The starting design is an antibody Fv whose predicted pose lays heavy CDR-H3 across the surface loops of a bacterial metallo-beta-lactamase domain-containing protein, with light CDR-L2 alongside. All structures and outcomes described here are computed predictions, and none comes from an assay.

Target: MSFSLTEAPGHTAGCVLLGVDYGGHPTINRLVFAGDVVFAGSVGRTDLPGGSPAQMKTTLRDVVLELSDSSALLPGHGEQTTMAEQRANNPYLQPGFLRN

Starting design: VH: QVQLVQSGAEVKKPGSSVKVSCKASGGTLSSMVIGWVRQAPGQGLEWVGSVIAYKGTTNYARKFQGRVTITADKSSNIAYMELTSLRFEDTAVYYCARESYQYEGSDGTAVPRFIYVWGQGTTVTVSS VL: QSALTQPPSASGSPGQSVTISCTGTYNNIGNGNPVSWYQQHAGKVPKLMIFEDNVQPSGVPDRFSGSKSGNTASLTVSGLQAEDEADYYCSSYDGSLDHLVFGGGTKLTVL

The predicted pose of the binder on its target:
Amino acid sequence: MSFSLTEAPGHTAGCVLLGVDYGGHPTINRLVFAGDVVFAGSVGRTDLPGGSPAQMKTTLRDVVLELSDSSALLPGHGEQTTMAEQRANNPYLQPGFLRN
Amino acid sequence: QVQLVQSGAEVKKPGSSVKVSCKASGGTLSSMVIGWVRQAPGQGLEWVGSVIAYKGTTNYARKFQGRVTITADKSSNIAYMELTSLRFEDTAVYYCARESYQYEGSDGTAVPRFIYVWGQGTTVTVSS
Amino acid sequence: QSALTQPPSASGSPGQSVTISCTGTYNNIGNGNPVSWYQQHAGKVPKLMIFEDNVQPSGVPDRFSGSKSGNTASLTVSGLQAEDEADYYCSSYDGSLDHLVFGGGTKLTVL
């Protein structure tokens, strides 16, 4: 079993992703507790105190998009999803939003 | 890759009801918020209502409360909008739409931000 | 009456720039809520052109740009082309109504 804690600033400077290996599903092999970083079809807002749009874009490019498609995403709010679905369909993970 | 495919055109009499279907493909309906937007001939876009599919929680524009029911059938991946007591001014194209939302407040209230997937529209004509 | 106010029409010549305004209230744009813009050709479904005030989704060229200041958002179409002739709608979340609202639409004519 592999456990990870990855810094994921943007919504706040202190946001993290918690990842654990998962063996209970034929196509999902990791659970990622995403907190307020990424949601089904959305991402955490960056306009509250302590938020940073620039940090969020870096986190989405360098951390979130590096997650495998076999990851389940368990957000702090809303329905669970998969990285495969979010990579394909989340408007905040597309080049138009992420380019500098 | 999500697509929303709607049922075909309807011609209805005043006082009757219409139920429009919206089938999601390329994604799981339970992860979506499905909104409904209508457009009368020559007019602008008008928000009708929405459903948060996994909860079944609905929100309706005030002018449609009491006449509209929006549902989501997670097992078939189909959302529905039913409009009752039809009037001539209900003649419009009805679009289902996937809303992007963001969570606000410490309790995580979900609020919509924009629409990023549109169904092809269903023409409803109310005529005697 | 629409919750967001747009001019009913706008026009420009090919190659020029045109700007369409969208004015709201403290319940929507003035509260800092993001603005989105939709293009609709006659007889077609609306298409998302801008979200988060100024972001182009995939497949939308950067000659479509958005901005926002105070209660007013703007869509600017530069390098105007004949195919840009369409209706344009702004939208934002309205906290008083607790749902998305739309502007009344602007018919853009390419001269």

Numbering is sequential along each chain. Antibody residues are marked heavy or light, and the rest belong to the target. Heavy Ser100, Tyr101 and Gln102 hydrogen-bond along the target's Ala40 to Val43 loop, heavy Tyr103 lies against Phe39, His77 and Gly78, and heavy Glu104 pairs with Arg45. Heavy Phe114 and Tyr116, with light Phe51, Glu52 and Val55, cover a largely nonpolar patch formed by Pro91, Tyr92, Gly96 and Phe97. Each mutant is made from and compared with the current lead, initially this design.

Heavy Glu104Pro/light Phe51Leu is predicted to be an impaired binder. In the lead, heavy Glu104 forms a salt bridge with Arg45, and light Phe51, a framework residue, rests on Pro91, Tyr92 and Phe97. Proline removes the charge and leucine the aromatic face. The mutant cannot be placed reliably on the target, and either loss could be responsible.

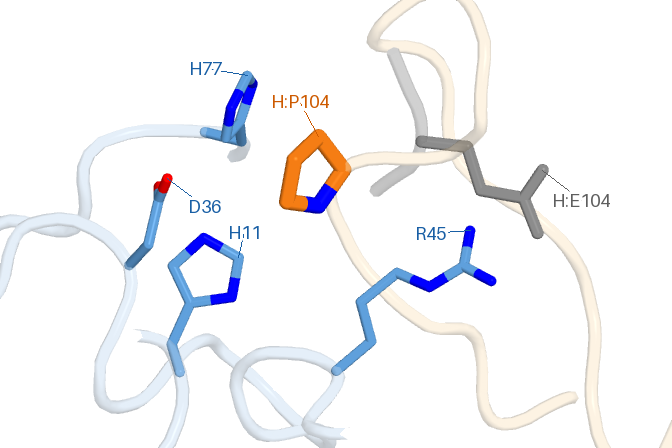
Heavy Glu104Pro near target Asp36, Arg45 and His77, with the old side chain gray, the new one orange and target residues blue. The close-ups each come from a single predicted structure, whose polar contacts are dashed; the text goes by what most predictions agree on, which may be fewer bonds.

In the calculations, heavy Tyr54Phe appears to be neutral for binding. The CDR-H2 tyrosine lies against Gly78 and Glu79, and phenylalanine keeps the Glu79 contact. The hydroxyl seems to add little, and the lead is unchanged.

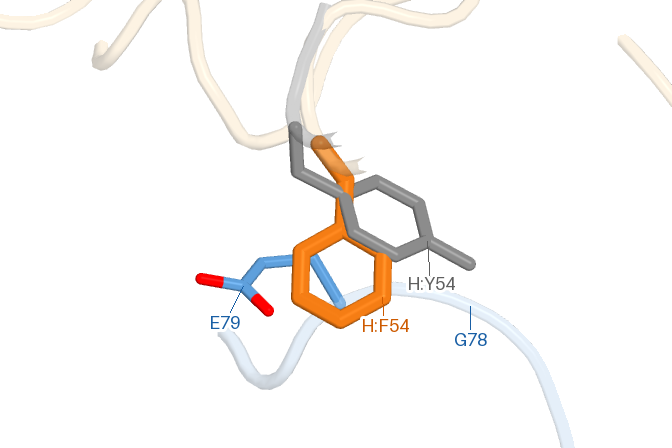
Heavy Tyr54Phe with target Gly78 and Glu79.

Under heavy Ser100Tyr/Gln102Tyr, predicted affinity goes down. Heavy Ser100 hydrogen-bonds to the backbone of Gly41, while heavy Gln102 bonds to that of Val43 and leans on Arg45. No dependable pose emerges with the tyrosines, perhaps because the rings crowd a close approach to the target's main chain.

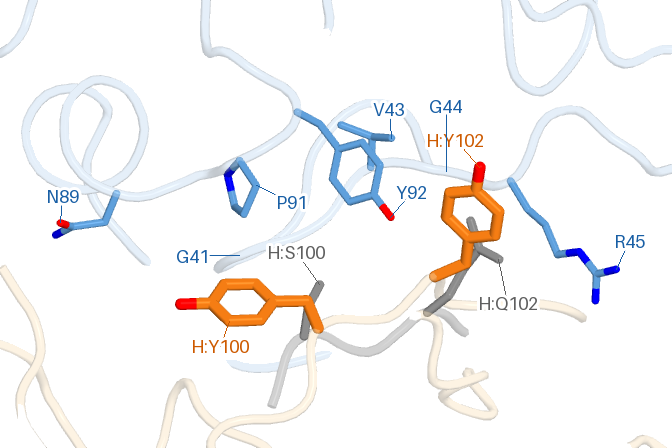
Heavy Ser100Tyr/Gln102Tyr with target Gly41, Val43, Arg45 and Pro91.

Heavy Tyr103Phe is expected to leave complex formation essentially unaffected. The hydrogen bond to the Gly78 backbone disappears, but the ring still meets Phe39, His77 and Gly78, suggesting that it matters more than the hydroxyl. The lead keeps its tyrosine.

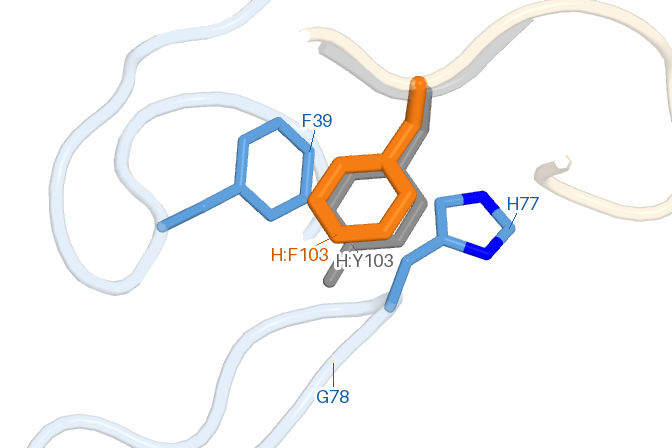
Heavy Tyr103Phe with target Phe39, His77 and Gly78.

With heavy Gly27Ile/Ser100Leu, modelled binding comes out far weaker than for the current lead. Heavy Gly27, in CDR-H1, only grazes Glu85, whereas heavy Ser100 bonds to Gly41. Leucine cannot make that side-chain bond, and isoleucine may restrict CDR-H1. The mutant's position is uncertain, and the two effects cannot be separated.

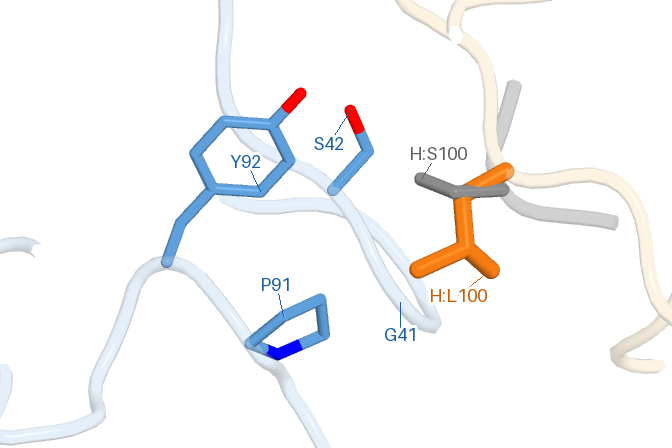
Heavy Ser100Leu with target Gly41, Ser42, Pro91 and Tyr92.

For heavy Tyr116Phe/light His99Ser, the predicted verdict is an improved binder. Heavy residue 116 sits on Pro91 before and after, and light residue 99, in CDR-L3, has no persistent target contact in either form. A less polar ring may suit the proline surface, but the contacts do not explain the gain or assign it to one mutation. Both enter the current lead.

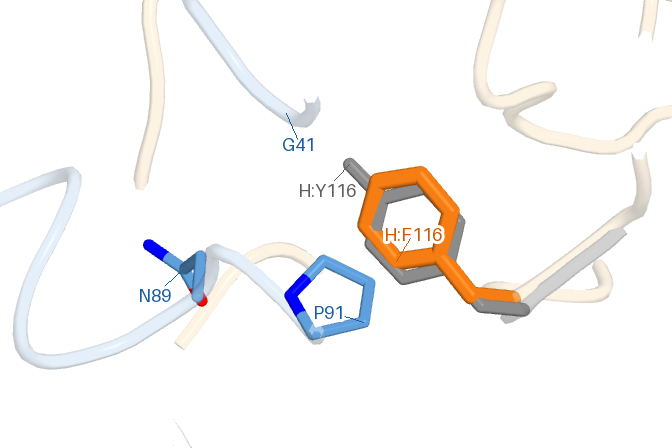
Heavy Tyr116Phe with target Gly41, Asn89 and Pro91.

Heavy Ser100Gly/Tyr103Ile appears, by computation, to compromise binding severely. Glycine loses the bond to Gly41. Isoleucine keeps Phe39 but leaves His77, and its backbone bonds to those of Val43 and Arg45 as the pose shifts. Heavy Tyr101 and Gln102 gain packing, but hydrogen bonds from heavy Val2 to Asn89, heavy Tyr54 to Gly78 and heavy Tyr101 to Ser42 are lost. The new contacts apparently fail to make up for the old arrangement.

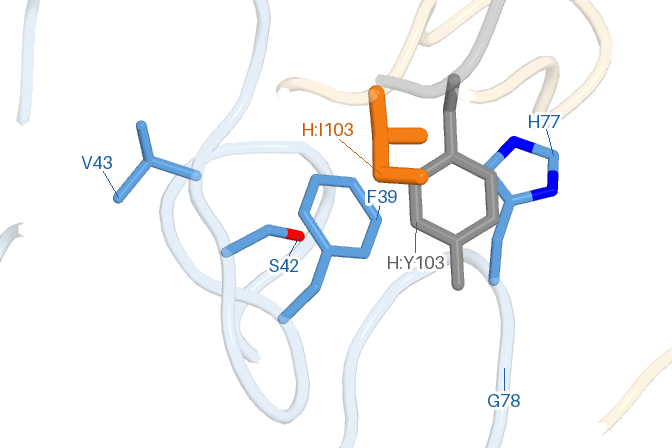
Heavy Tyr103Ile with target Phe39, Val43 and His77.

Under light Ser58Thr, predicted affinity holds steady. Both residues only brush Gln94 and Pro95 from CDR-L2, so the added methyl group seems to find nothing to engage. The mutation is not retained.

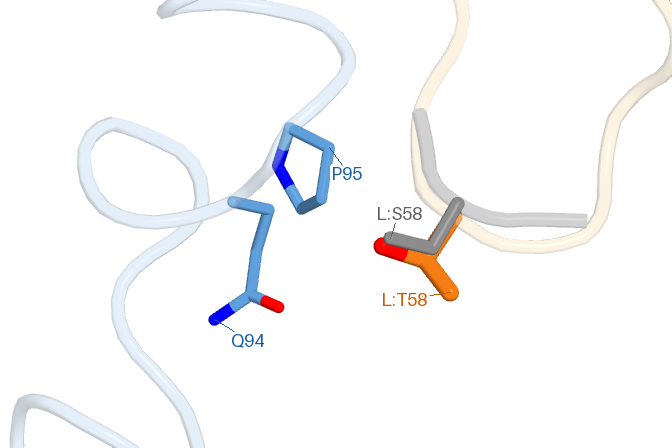
Light Ser58Thr with target Gln94 and Pro95.

Heavy Phe114Ile/light Gln56Asn is predicted to disfavor complex formation strongly. Heavy Phe114 covers Pro91 and Tyr92, while light Gln56 makes only glancing contact with Gly96. The model finds no convincing placement for the mutant. Exchanging a flat ring for a branched chain is a plausible cause, although the shorter light-chain amide may contribute.

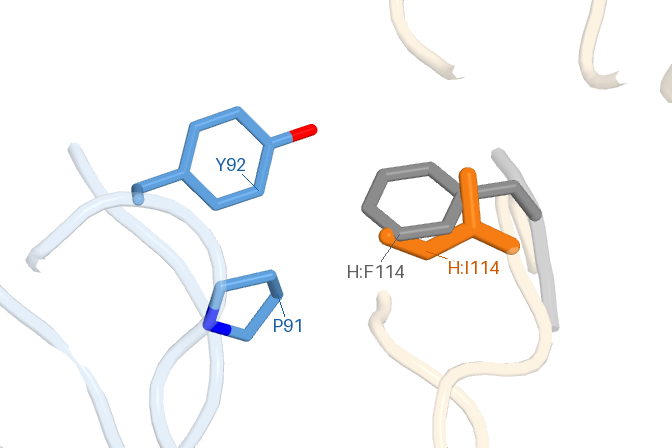
Heavy Phe114Ile with target Pro91 and Tyr92.

With heavy Tyr101Pro, computed binding comes out stronger than for the current lead. The tyrosine holds Ser42 through a backbone hydrogen bond, which proline preserves while also nestling against that residue. Proline restricts backbone rotation, so it may additionally hold CDR-H3 in a shape that matches the target loop. This mutant becomes the lead.

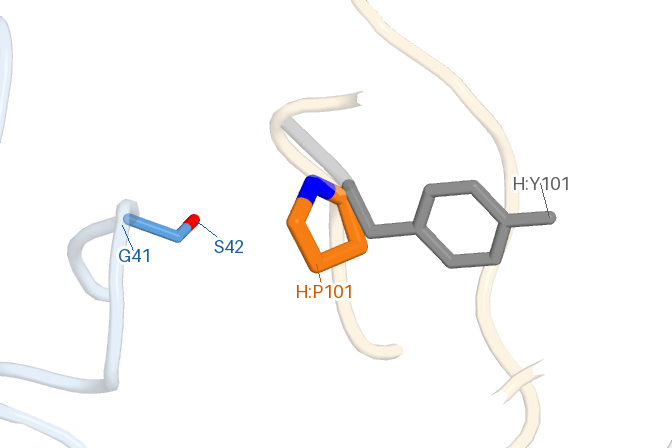
Heavy Tyr101Pro with target Gly41 and Ser42.

The prediction for heavy Ser31Lys/Phe116Tyr is an impaired binder. Heavy Ser31, in CDR-H1, skims Ala40, Glu79, Gln80 and Glu85 in the lead. Lysine reaches Glu79 and Thr81 and forms a salt bridge with Glu85, while the restored tyrosine stays on Pro91. However, heavy Gln1 and Val2 lose their hydrogen bonds to Ala88 and Asn89. Those losses or the returning hydroxyl may outweigh an exposed salt bridge.

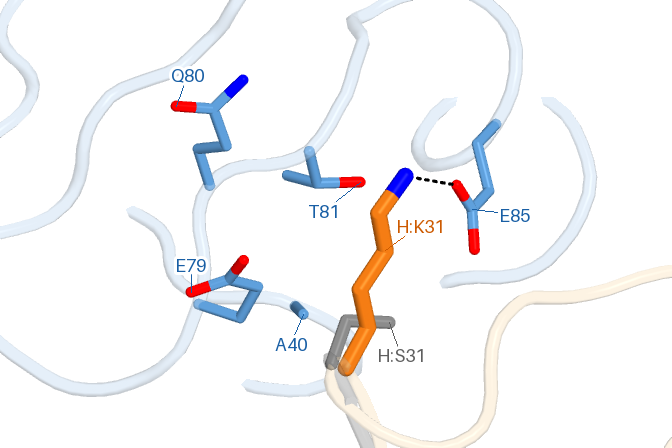
Heavy Ser31Lys with target Glu79, Thr81 and Glu85.

In the model, heavy Tyr103Asn appears to compromise binding. Asparagine still touches Phe39 and His77, so the partners alone do not explain the decline. Since phenylalanine is tolerated here, the likely reason is that a small polar amide covers these target rings less well than an aromatic side chain.

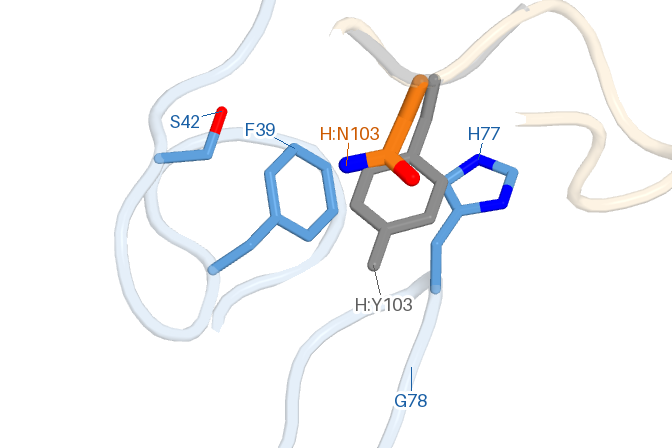
Heavy Tyr103Asn with target Phe39 and His77.

Under heavy Arg98Lys/light Ser58Arg, predicted affinity goes down sharply. Heavy Arg98, at the base of CDR-H3, lies at the fringe of Ala40, Gly41 and Asn89, and lysine retains only the faint Asn89 contact. Light residue 58 goes from brushing Gln94 and Pro95 to bonding with Gln94 through its backbone, while heavy Gln1 loses its bond to Ala88. These modest changes explain little of the drop, though heavy Arg98 might support the shape of its loop.

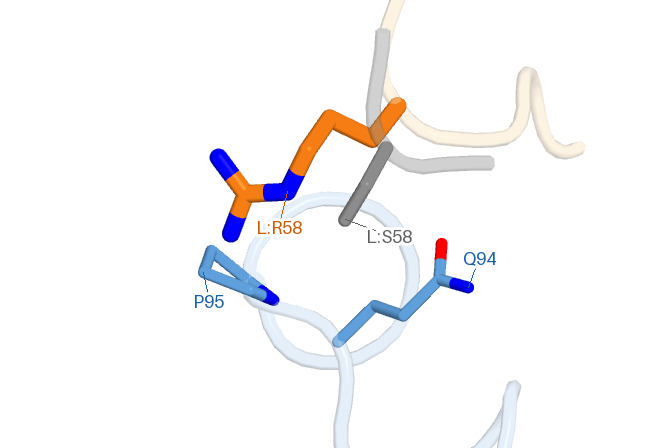
Light Ser58Arg with target Gln94 and Pro95.

Heavy Tyr54Thr/Ser100Phe is expected to disfavor complex formation strongly. In the current lead, heavy Tyr54 rests on Gly78 and Glu79 and bonds to the Gly78 backbone, and heavy Ser100 bonds to Gly41. The mutant yields no trustworthy pose. Threonine may be too short for its site, phenylalanine too large for its own, or both.

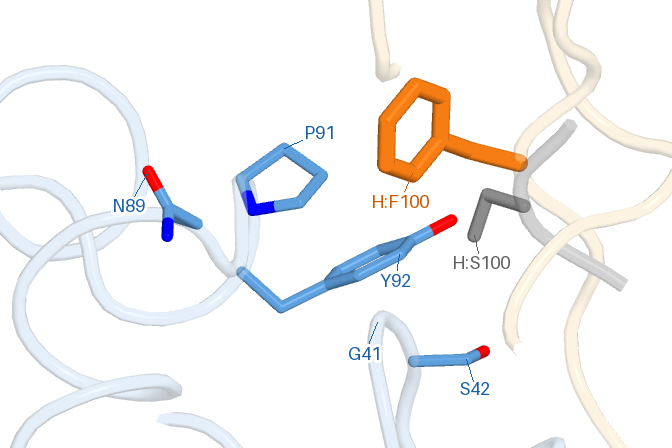
Heavy Ser100Phe with target Gly41, Ser42, Pro91 and Tyr92.

With heavy Phe114Tyr, modelled binding comes out far weaker than for the current lead. Tyrosine stays against Tyr92 and adds a hydrogen bond to it, but gives up Pro91, and heavy Arg113 loses a bond to the Val43 backbone. Accommodating the hydroxyl probably draws the ring out of its nonpolar seat, at a cost the new bond does not repay.

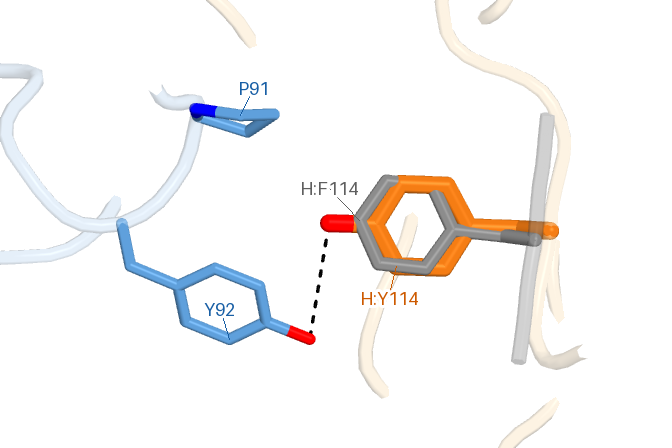
Heavy Phe114Tyr with target Pro91 and Tyr92.

Heavy Ser100His is predicted to be a severely impaired binder. Histidine maintains the bond to the Gly41 backbone and adds contact with Pro91. Yet heavy Pro101 no longer presses against Ser42, and heavy Gln1 and Val2 lose their bonds to Ala88 and Asn89. This single mutation suggests that the site needs small size as well as a hydrogen bond, with the larger ring pushing other contacts apart.

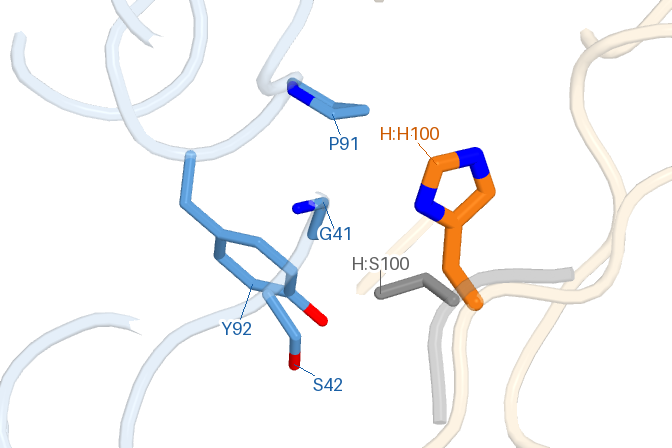
Heavy Ser100His with target Gly41, Ser42 and Pro91.

By the same calculations, heavy Val111Thr/Phe114Gly appears to compromise binding greatly. Heavy Val111 has no lasting contact with the target, whereas glycine at heavy 114 removes the whole ring from Pro91 and Tyr92 and may loosen CDR-H3. The bound position is unresolved. The missing ring is the likelier cause, although it is not tested alone.

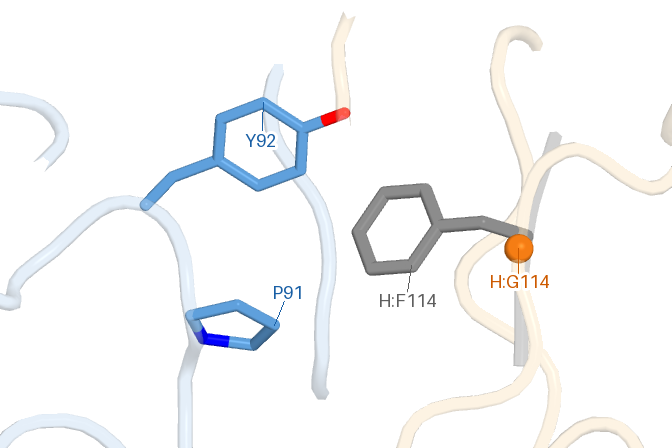
Heavy Phe114Gly with target Pro91 and Tyr92, the mutant laid onto the earlier design's pose.

Under light Val55Pro/Ser58Arg, predicted affinity goes up. Light Val55 touches Gly96 and Phe97, and proline keeps Phe97, which light Glu52 now also reaches. Where serine only skirts Gln94 and Pro95, light Arg58 lies along Gln94, bonds to it through its own backbone and extends a hydrogen bond to the Ala88 backbone. Proline may shape CDR-L2 to allow this reach. The same arginine accompanies a large predicted loss when paired with heavy Arg98Lys, so context seems to matter, and neither mutation earns the credit alone. Both are kept.

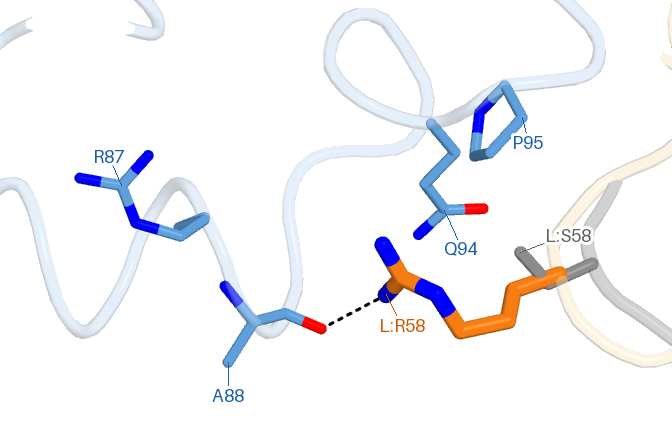
Light Ser58Arg with target Ala88, Gln94 and Pro95.

The best design overall carries heavy Tyr101Pro/Tyr116Phe and light Val55Pro/Ser58Arg/His99Ser. It is predicted to bind far better than the starting design, and its interface is modelled with confidence.

Final design: VH: QVQLVQSGAEVKKPGSSVKVSCKASGGTLSSMVIGWVRQAPGQGLEWVGSVIAYKGTTNYARKFQGRVTITADKSSNIAYMELTSLRFEDTAVYYCARESPQYEGSDGTAVPRFIFVWGQGTTVTVSS VL: QSALTQPPSASGSPGQSVTISCTGTYNNIGNGNPVSWYQQHAGKVPKLMIFEDNPQPRGVPDRFSGSKSGNTASLTVSGLQAEDEADYYCSSYDGSLDSLVFGGGTKLTVL

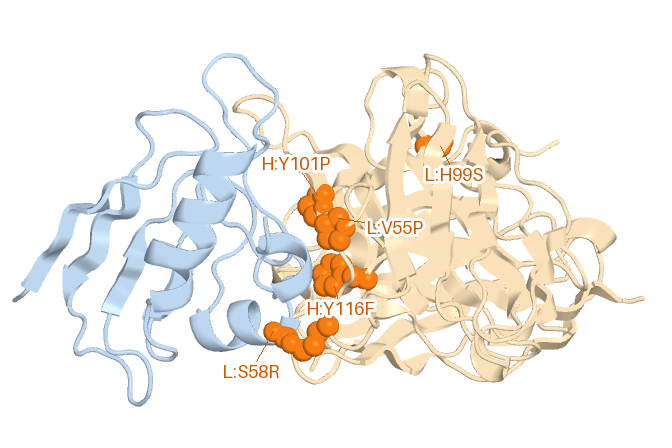
The final complex, with the target pale blue, the antibody pale orange and side chains that differ from the start as orange spheres.

Against this target, the predictions favor a close fit of CDR-H3 to the loop around Gly41 and Ser42, with a small hydrogen-bonding serine at heavy 100 and proline at heavy 101. They favor an aromatic ring, tyrosine or phenylalanine, at heavy 103 against Phe39 and His77, and accept either at heavy 54 beside Glu79. Heavy Gln102 and the acidic heavy Glu104 remain against Arg45, although neither is tested alone.

The Pro91, Tyr92 and Phe97 patch is best served in these models by nonpolar rings. The evidence is clearest for phenylalanine at heavy 114, while heavy Phe116 and light Phe51 rest on paired mutations. At the rim, the predictions favor light Pro55 together with light Arg58, whose long side chain reaches the Ala88 backbone. They argue against bulk at heavy 100, and probably glycine too, against a small polar residue at heavy 103, and against even an added hydroxyl at heavy 114. A new hydrogen bond or salt bridge is no assurance of better predicted binding when it comes with the loss of existing contacts, such as those from the heavy N-terminus to Ala88 and Asn89.